The target is the hydroxymyristoyl-ACP dehydratase from Myxococcales bacterium, and the binder is a 70-residue miniprotein. The structures and binding effects described here are all computed by a prediction model, not measured, and real binding may differ.

Target sequence: MSAPLRRDFPTGAPRRERDDDRERVTVAVEVPADMLYFSGHFPGYPILPGVAQLVPLVVGQIRGAWADLERPRRLSRLKFRQPIFPGAQLELQLERRGDAARVQFRLLRDGRTCSEGAVDYTPAAA

Starting binder sequence: MEFDLEGNFTEALARIMRMEIRTWEEYIERENPEKRGEIRARIRRYFDKEREFLEELAEILRAEFRRRRR

Backbone model:
């Protein structure tokens, strides 16, 4: 990978909300056309790979939101509903209950879910 | 469906990509029926090269995954 392509998603400031034992983090996300993830995926029909949504974006934002969640262990209930194209403007929603070692996520475009699932973490030393 | 990130990270990513590719074949065919054969062939070629691409992508993503935050 020698080309100077963009690796990081441009994001707005996270907005955190708490309600009872539920914590919700919302992040505005941009998907520039020059991100490296579009290389080869697919010629003539660029789609943001699901793995790029899950690892650098979702897991990356969880690490920023909850310092105690360090090691992602498993992805569950993963669904891809709408493709994400270059230039998309998205909203990432993260939800955690209490000190749970699980974060639910939903990535939306214009209010419609593009991808969703849950990330399970190794519990912090108890 | 579950994907084990801890045990074999690269294999988990490969399984996710294969699931995603099947989803997009169905979506693309629905939205562009006149280009169905053409688009399917492009996706198949990508799939044939996927191991090399996945290994490179996994290294990039693994490095990003290890970055520290404050």

With lysine in place of Leu13 and histidine in place of Tyr46, the binder was predicted to stick to the target far worse than the running best, which at this point was the starting design. Leu13, on the binder's first helix, had rested against the target's Val51. Tyr46, on the second helix, had covered the target's Gly40, His41 and Phe42. Neither replacement could be placed reliably in the model. A likely reason is that lysine brings charge to a greasy spot, but the two mutations were not separated. The starting design remained the running best.

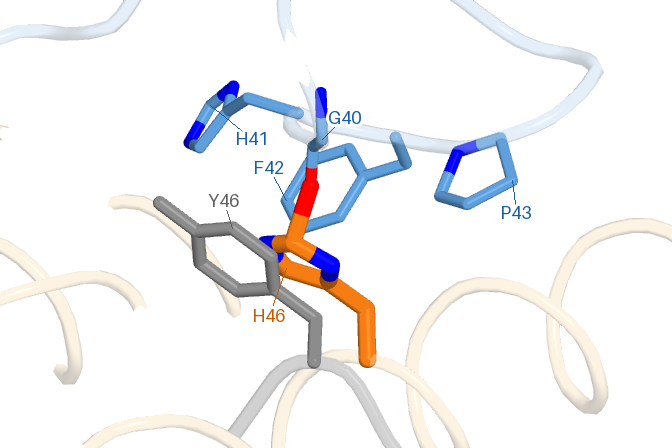
Histidine in place of the binder's Tyr46, with the old side chain in gray, the new one in orange and the target's Gly40, His41, Phe42 and Pro43 in blue. The close-ups each come from a single predicted structure, whose polar contacts are dashed; the text follows the consensus of the predictions, so the two can differ.

The effect of tyrosine in place of Glu2 on binding, judged against the running best, was predicted to be a large reduction. Glu2 sits on the binder's short N-terminal strand, where it lay against the target's Arg74 and Ser76. The model gave no dependable position for the tyrosine. One plausible reason is the loss of a negative charge beside a positively charged arginine. The mutant was dropped.

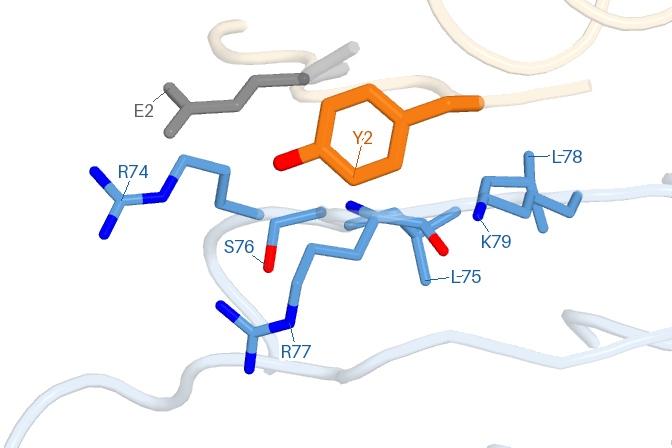
Tyrosine in place of the binder's Glu2, laid onto the earlier design's pose, near the target's Arg74, Ser76 and Arg77.

Binding to the target under threonine in place of Ile16 and valine in place of Phe53 was predicted to be impaired. Ile16, on the first helix, had filled a pocket formed by the target's Val51, Leu54, Leu78 and Phe80. Phe53, on the second helix, had only a light touch on Ser39. Neither new side chain was positioned with any certainty. Threonine is smaller and more polar than isoleucine, which probably suits that oily pocket less well, though valine's share is unknown. The running best did not change.

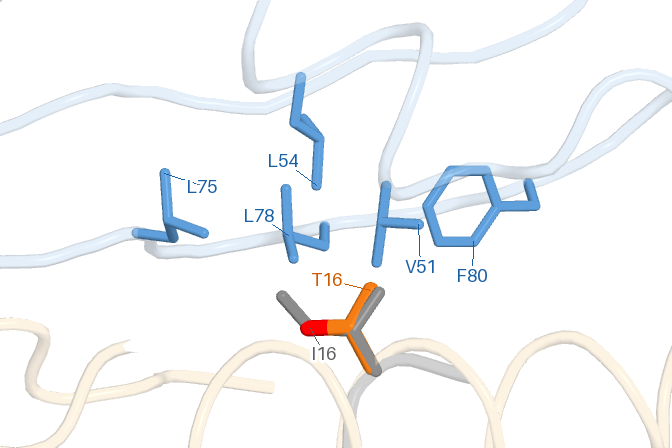
Threonine in place of the binder's Ile16, near the target's Val51, Leu54, Leu78 and Phe80.

Carrying tyrosine in place of Trp24, the binder was predicted to bind about like the running best. Trp24, on the first helix, had spread over the target's Ile47, Phe80, Arg81, Gln82 and Pro83, while the tyrosine kept only Ile47 and Pro83. Nearby, the binder's Thr23 gained contact with Arg81, and its Arg69 with Ala67. These small gains may have offset the lost surface. The mutation was not carried forward.

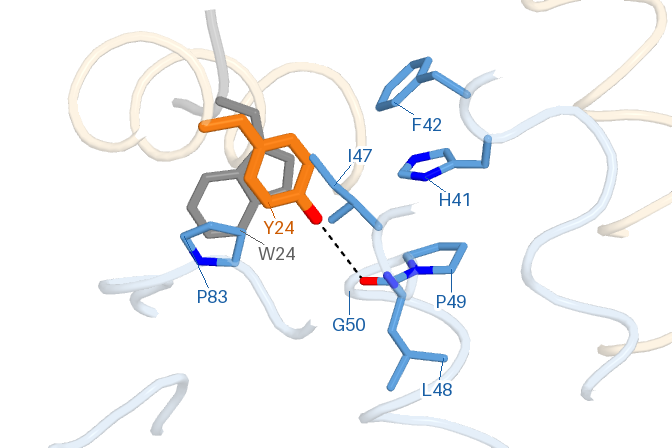
Tyrosine in place of the binder's Trp24, near the target's Ile47, Pro49 and Pro83.

Isoleucine in place of Met1, when placed in the running best, was predicted to leave binding to the target about where it was. Met1, at the very start of the binder, had paired with the target's Arg77 through a backbone hydrogen bond. That bond was gone in the mutant, and Ile1 only brushed Leu75, Ser76 and Arg77. Both side chains are uncharged and oily, so the swap was chemically mild. The running best stood.

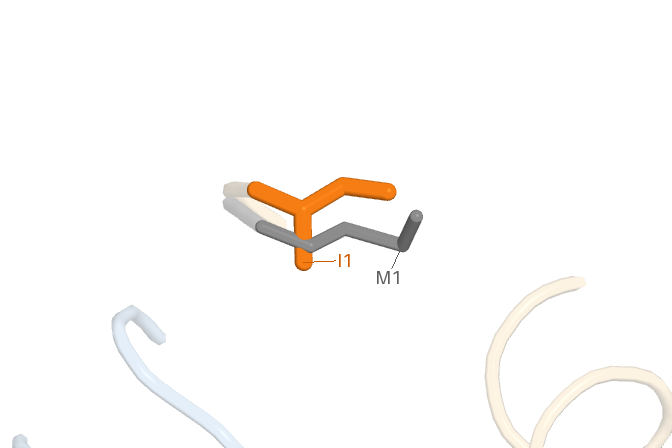
Isoleucine in place of the binder's Met1, with no target residue close enough to be drawn.

In terms of binding the target, lysine in place of both Met19 and Glu20, glycine in place of Glu56 and leucine in place of Arg67 presumably made the binder far inferior to the running best. On the first helix, Met19 had rested on the target's Leu78 and Phe80, and Glu20 had touched Pro49 and Phe80 while hydrogen bonding to the backbone of Gly50. Glu56 and Arg67 had little or no contact with the target. None of the four new residues had a trustworthy position. The two lysines probably mattered, since they put charge on an oily patch and near the target's Arg81, but the mutations were tested only together. The mutant was set aside.

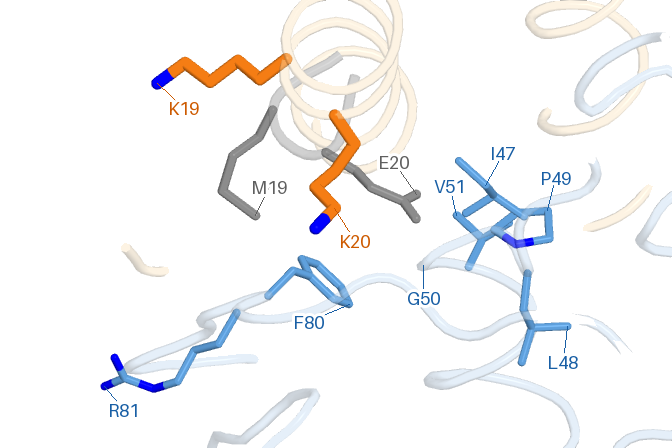
Lysine in place of the binder's Met19 and Glu20, near the target's Pro49, Gly50 and Phe80.

With asparagine in place of Phe53 and tyrosine in place of Arg69, the binder was predicted to stick to the target about as well as the running best. Asn53 lost the faint contact with Ser39. Tyr69, near the binder's C-terminus, kept Arg63, added Val59 and Pro72, and hydrogen bonded to the backbone of Val59 and Gly60. The contacts alone do not explain why these additions brought no predicted gain. The earlier design was kept.

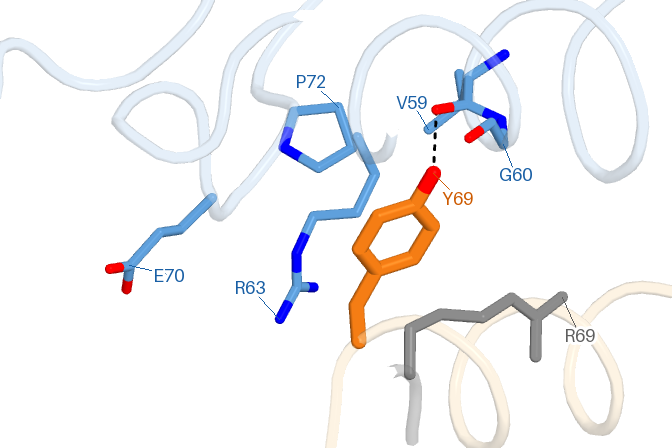
Tyrosine in place of the binder's Arg69, with the old binder laid onto the new pose, near the target's Val59, Gly60, Arg63 and Pro72.

The effect of aspartate in place of Glu2 and leucine in place of Ile60 on binding, judged against the running best, was predicted to be roughly neutral. Asp2 stayed against the target's Arg74 and Ser76, formed a salt bridge with Arg74 and hydrogen bonded to the backbone of Arg77. On the second helix, Leu60 kept its predecessor's contact with Leu36. Both mutations preserve the character of the original side chain, which fits a small effect. Neither was carried forward.

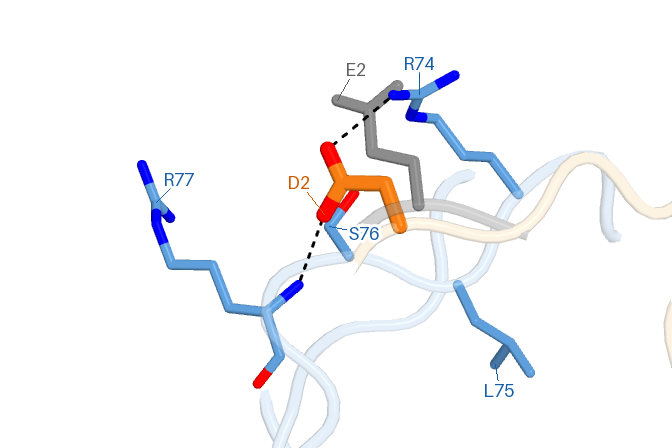
Aspartate in place of the binder's Glu2, near the target's Arg74, Ser76 and Arg77.

Binding to the target under valine in place of Phe65 was predicted to be largely preserved. Phe65, late in the second helix, had covered the target's Val55, Val59 and Pro72, whereas Val65 touched only Arg71. The binder's Glu6 also lost its salt bridge with Arg71, while its Leu5 reached Pro72 and its Arg68 formed a salt bridge with Glu70. Those new contacts may have made up for the smaller side chain. The running best was unchanged.

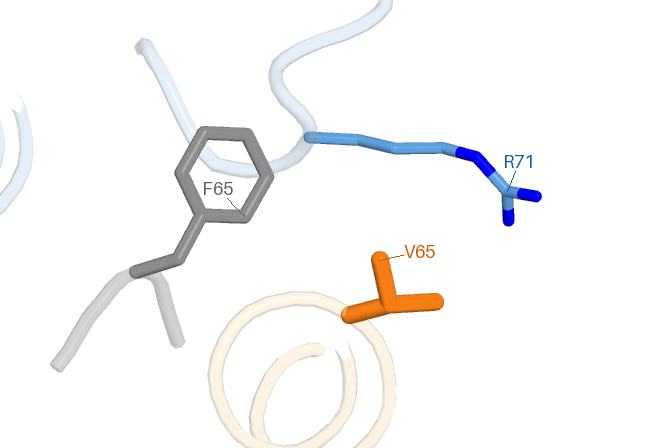
Valine in place of the binder's Phe65, with the old binder laid onto the new pose, near the target's Arg71.

Carrying arginine in place of Leu61, the binder was predicted to bind about like the running best. Leu61, on the second helix, had nestled among the target's Tyr37, Val51, Val55 and Pro56, and Arg61 held on to Val55 alone. The binder's Leu13 picked up Val55 and its Leu5 picked up Pro72, but the salt bridge from Glu6 to Arg71 was lost. Arginine's long carbon chain may let it tolerate this oily edge. The mutation was not kept.

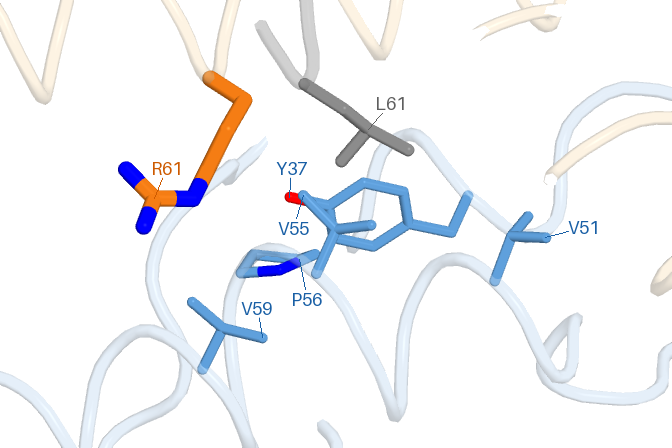
Arginine in place of the binder's Leu61, near the target's Tyr37, Val51, Val55 and Pro56.

Aspartate in place of Leu5, when placed in the running best, was predicted to shift binding to the target unfavorably. Leu5 follows the N-terminal strand, and it had lain against the target's Arg73 and Leu75 with a backbone hydrogen bond to Arg73. Asp5 only grazed Arg71, and the backbone bonds from the binder's Met1 and Phe3 disappeared as well. A charged side chain is probably a poor substitute for an oily one beside Leu75. The mutant was rejected.

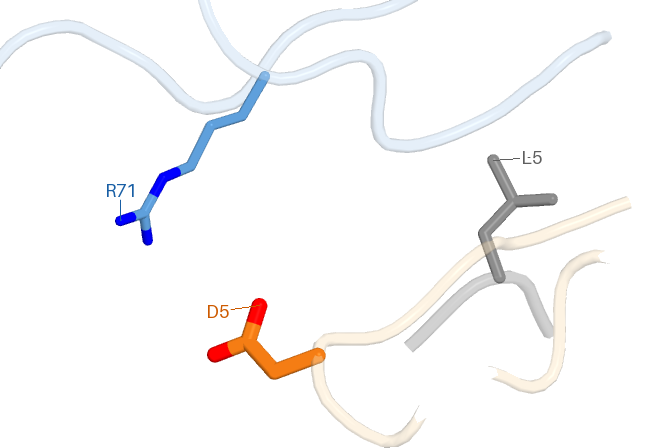
Aspartate in place of the binder's Leu5, with the old binder laid onto the new pose, near the target's Arg71.

In terms of binding the target, glutamate in place of Leu5, valine in place of Leu13, tyrosine in place of Ile21 and arginine in place of Glu56 presumably made the binder inferior to the running best. Glu5 and Tyr21 had no steady contact with the target, so Ile21's hold on Phe42 was lost, while Val13 still met Val51. The backbone bonds from Met1 and Phe3 vanished again, as they had with aspartate at position 5. An acid at that position is therefore a likely contributor, though the other mutations could have played a part. The running best stayed in place.

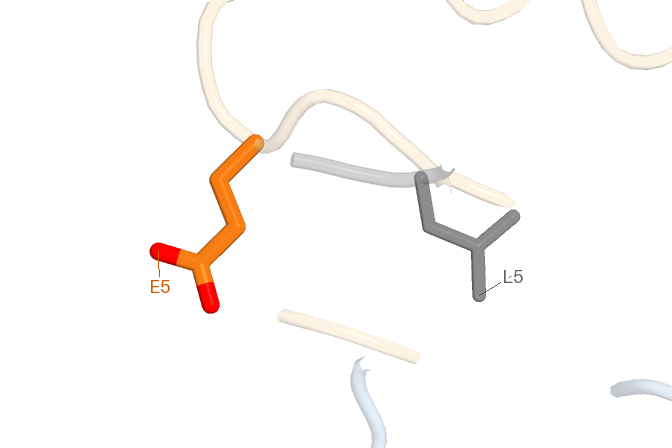
Glutamate in place of the binder's Leu5, with the old binder laid onto the new pose and no target residue close enough to be drawn.

With valine in place of Trp24 and tyrosine in place of Ile60, the binder was predicted to stick to the target about as well as the running best. Val24 kept only Ile47 from the tryptophan's broad set of contacts, and Tyr60 moved from Leu36 to Arg7. In return, the binder's Thr23 hydrogen bonded to the backbone of Phe80 and touched Arg81, and its Tyr27 reached Phe85. Such compensation could explain the even result. Neither mutation was carried forward.

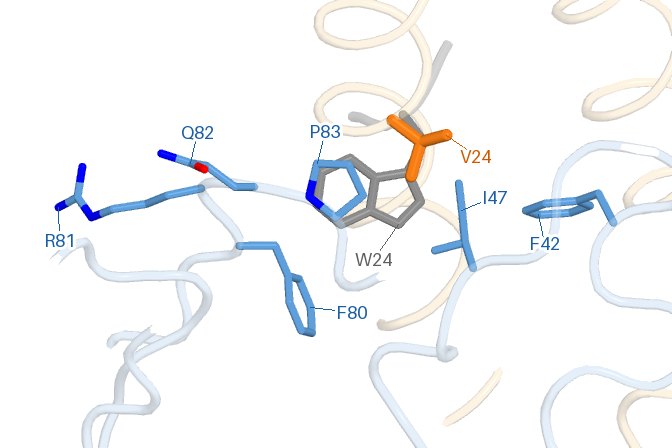
Valine in place of the binder's Trp24, near the target's Ile47, Phe80, Gln82 and Pro83.

The effect of tyrosine in place of Asp4, aspartate in place of Glu6, phenylalanine in place of Ile39 and glutamate in place of Arg45 on binding, judged against the running best, was predicted to be an improvement. On the strand, Tyr4 lay across the target's Arg73 and Arg74, where Asp4 had hardly met Arg73. Asp6 kept Arg73 but lost the salt bridge with Arg71. On the second helix, Phe39 added Phe42 to the existing contact with Tyr45, and Glu45 came near Pro43. Larger aromatic surfaces at positions 4 and 39 may have helped, but no mutant isolates any of the four. All were carried forward in the new running best.

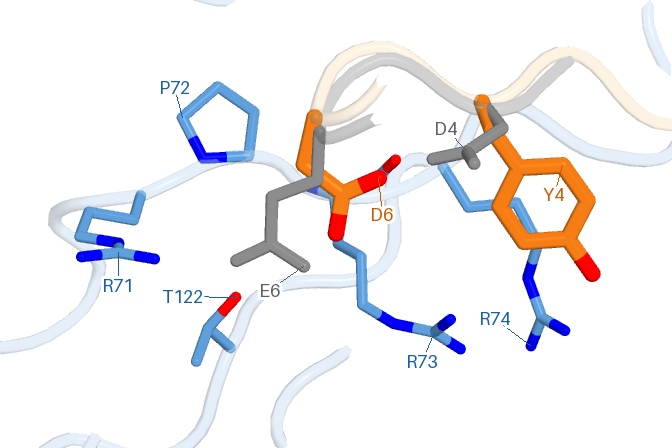
Tyrosine in place of the binder's Asp4 and aspartate in place of its Glu6, near the target's Arg71, Arg73 and Arg74.

Binding to the target under aspartate in place of Thr23 was predicted to be improved. Thr23, on the first helix, had rested on the target's Phe80. Asp23 kept that contact and added a hydrogen bond to the backbone of Phe80. The binder's Tyr4 also gained a hydrogen bond to Arg74, though a few contacts elsewhere were lost. The probable reason is that a polar acid can serve the exposed backbone here, with the target's positively charged Lys79 close by. This single mutation joined the running best.

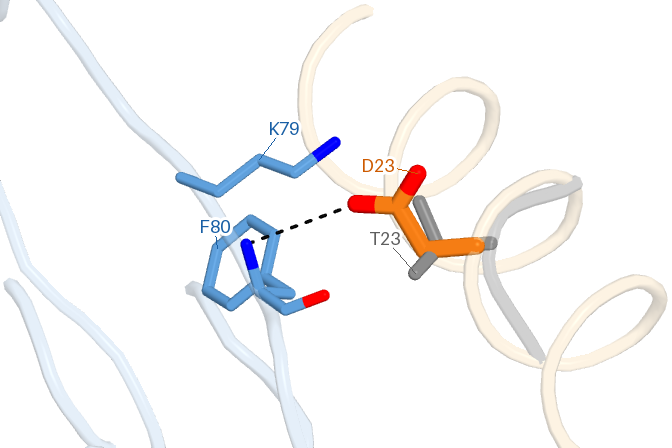
Aspartate in place of the binder's Thr23, near the target's Lys79 and Phe80.

Carrying glutamate in place of Met19, the binder was predicted to bind worse than the running best. Met19 had sat on the target's Leu78 and Phe80, and Glu19 made no lasting contact with either. Asp23 gained contact with Lys79, but the binder's Asp6 let go of Arg73. A negative charge is probably unwelcome on this oily patch. The running best kept its methionine.

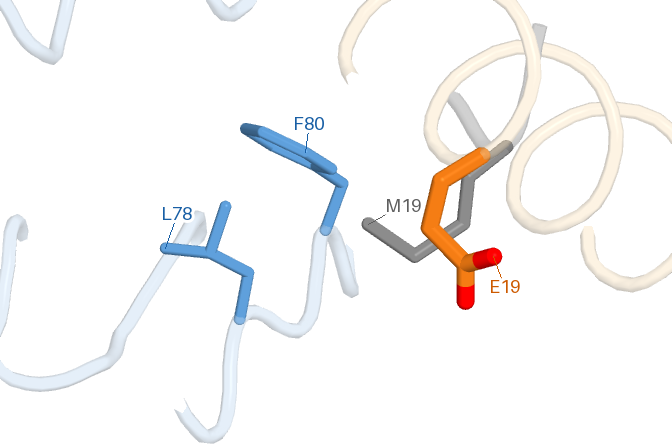
Glutamate in place of the binder's Met19, near the target's Leu78 and Phe80.

Glutamine in place of Glu20 and methionine in place of Trp24, when placed in the running best, were predicted to shift binding to the target favorably. Gln20 still touched Pro49 and Phe80, and it hydrogen bonded to the backbone of both Leu48 and Gly50, where Glu20 had reached only Gly50. Met24 kept Phe80, Gln82 and Pro83 but gave up Ile47 and Arg81. The neutral, polar glutamine may suit this stretch of backbone, yet the two mutations came together and their shares are unknown. Both were carried forward.

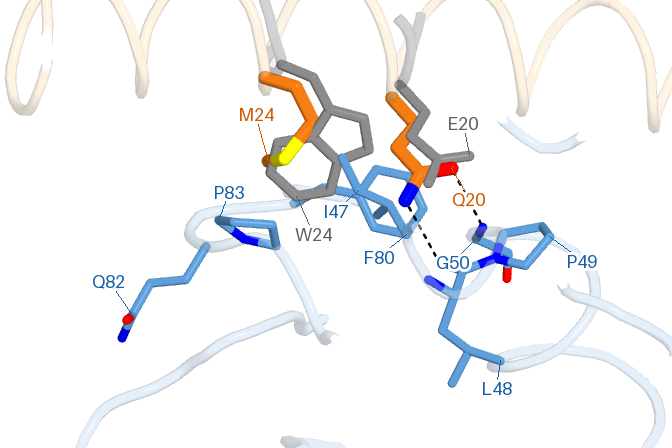
Glutamine in place of the binder's Glu20 and methionine in place of its Trp24, near the target's Leu48, Gly50, Phe80 and Pro83.

This last mutant is the best design overall, and it is predicted to bind far better than the starting one. It carries Tyr4, Asp6, Gln20, Asp23, Met24, Phe39 and Glu45.

Final binder sequence: MEFYLDGNFTEALARIMRMQIRDMEEYIERENPEKRGEFRARIREYFDKEREFLEELAEILRAEFRRRRR

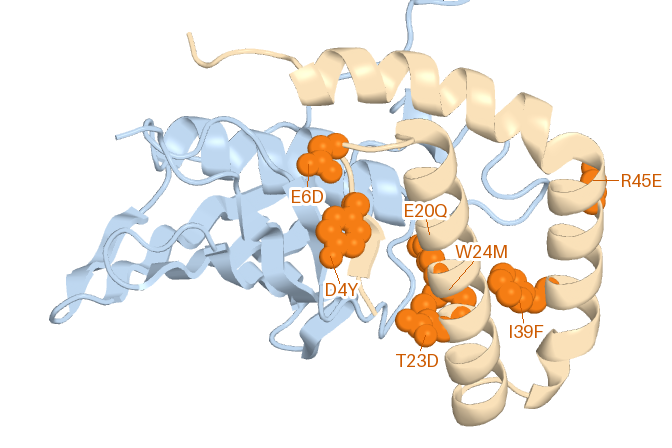
The whole final complex, with the target in pale blue, the binder in pale orange and the side chains that differ from the start as orange spheres.

For this target, the predictions favor a binder whose first helix presents an oily face to Val51, Leu54, Leu78 and Phe80. Positions 16 and 19 carry much of it: methionine at 19 is best left uncharged, while the case for isoleucine at 16 rests on a paired mutation. Beside that face, position 23 favors aspartate, which reaches the backbone of Phe80 and lies near Lys79. Position 20 appears to suit a neutral hydrogen-bonding side chain such as glutamine, with lysine looking risky, though both were tested in company. Position 24 is forgiving, since tyrosine and valine cost little.

On the N-terminal strand, position 2 favors an acid facing Arg74 over tyrosine, and position 5 favors leucine over an acid. Aromatic residues at 4 and 39 are promising but unproven individually. On the second helix, positions 61 and 65 tolerated single changes that gave up much of their contact, so they seem less critical. The main thing to avoid is a charge pressed against the oily patch around Leu78 and Phe80. A longer list of contacts is also no guarantee of a better prediction, as tyrosine at position 69 showed.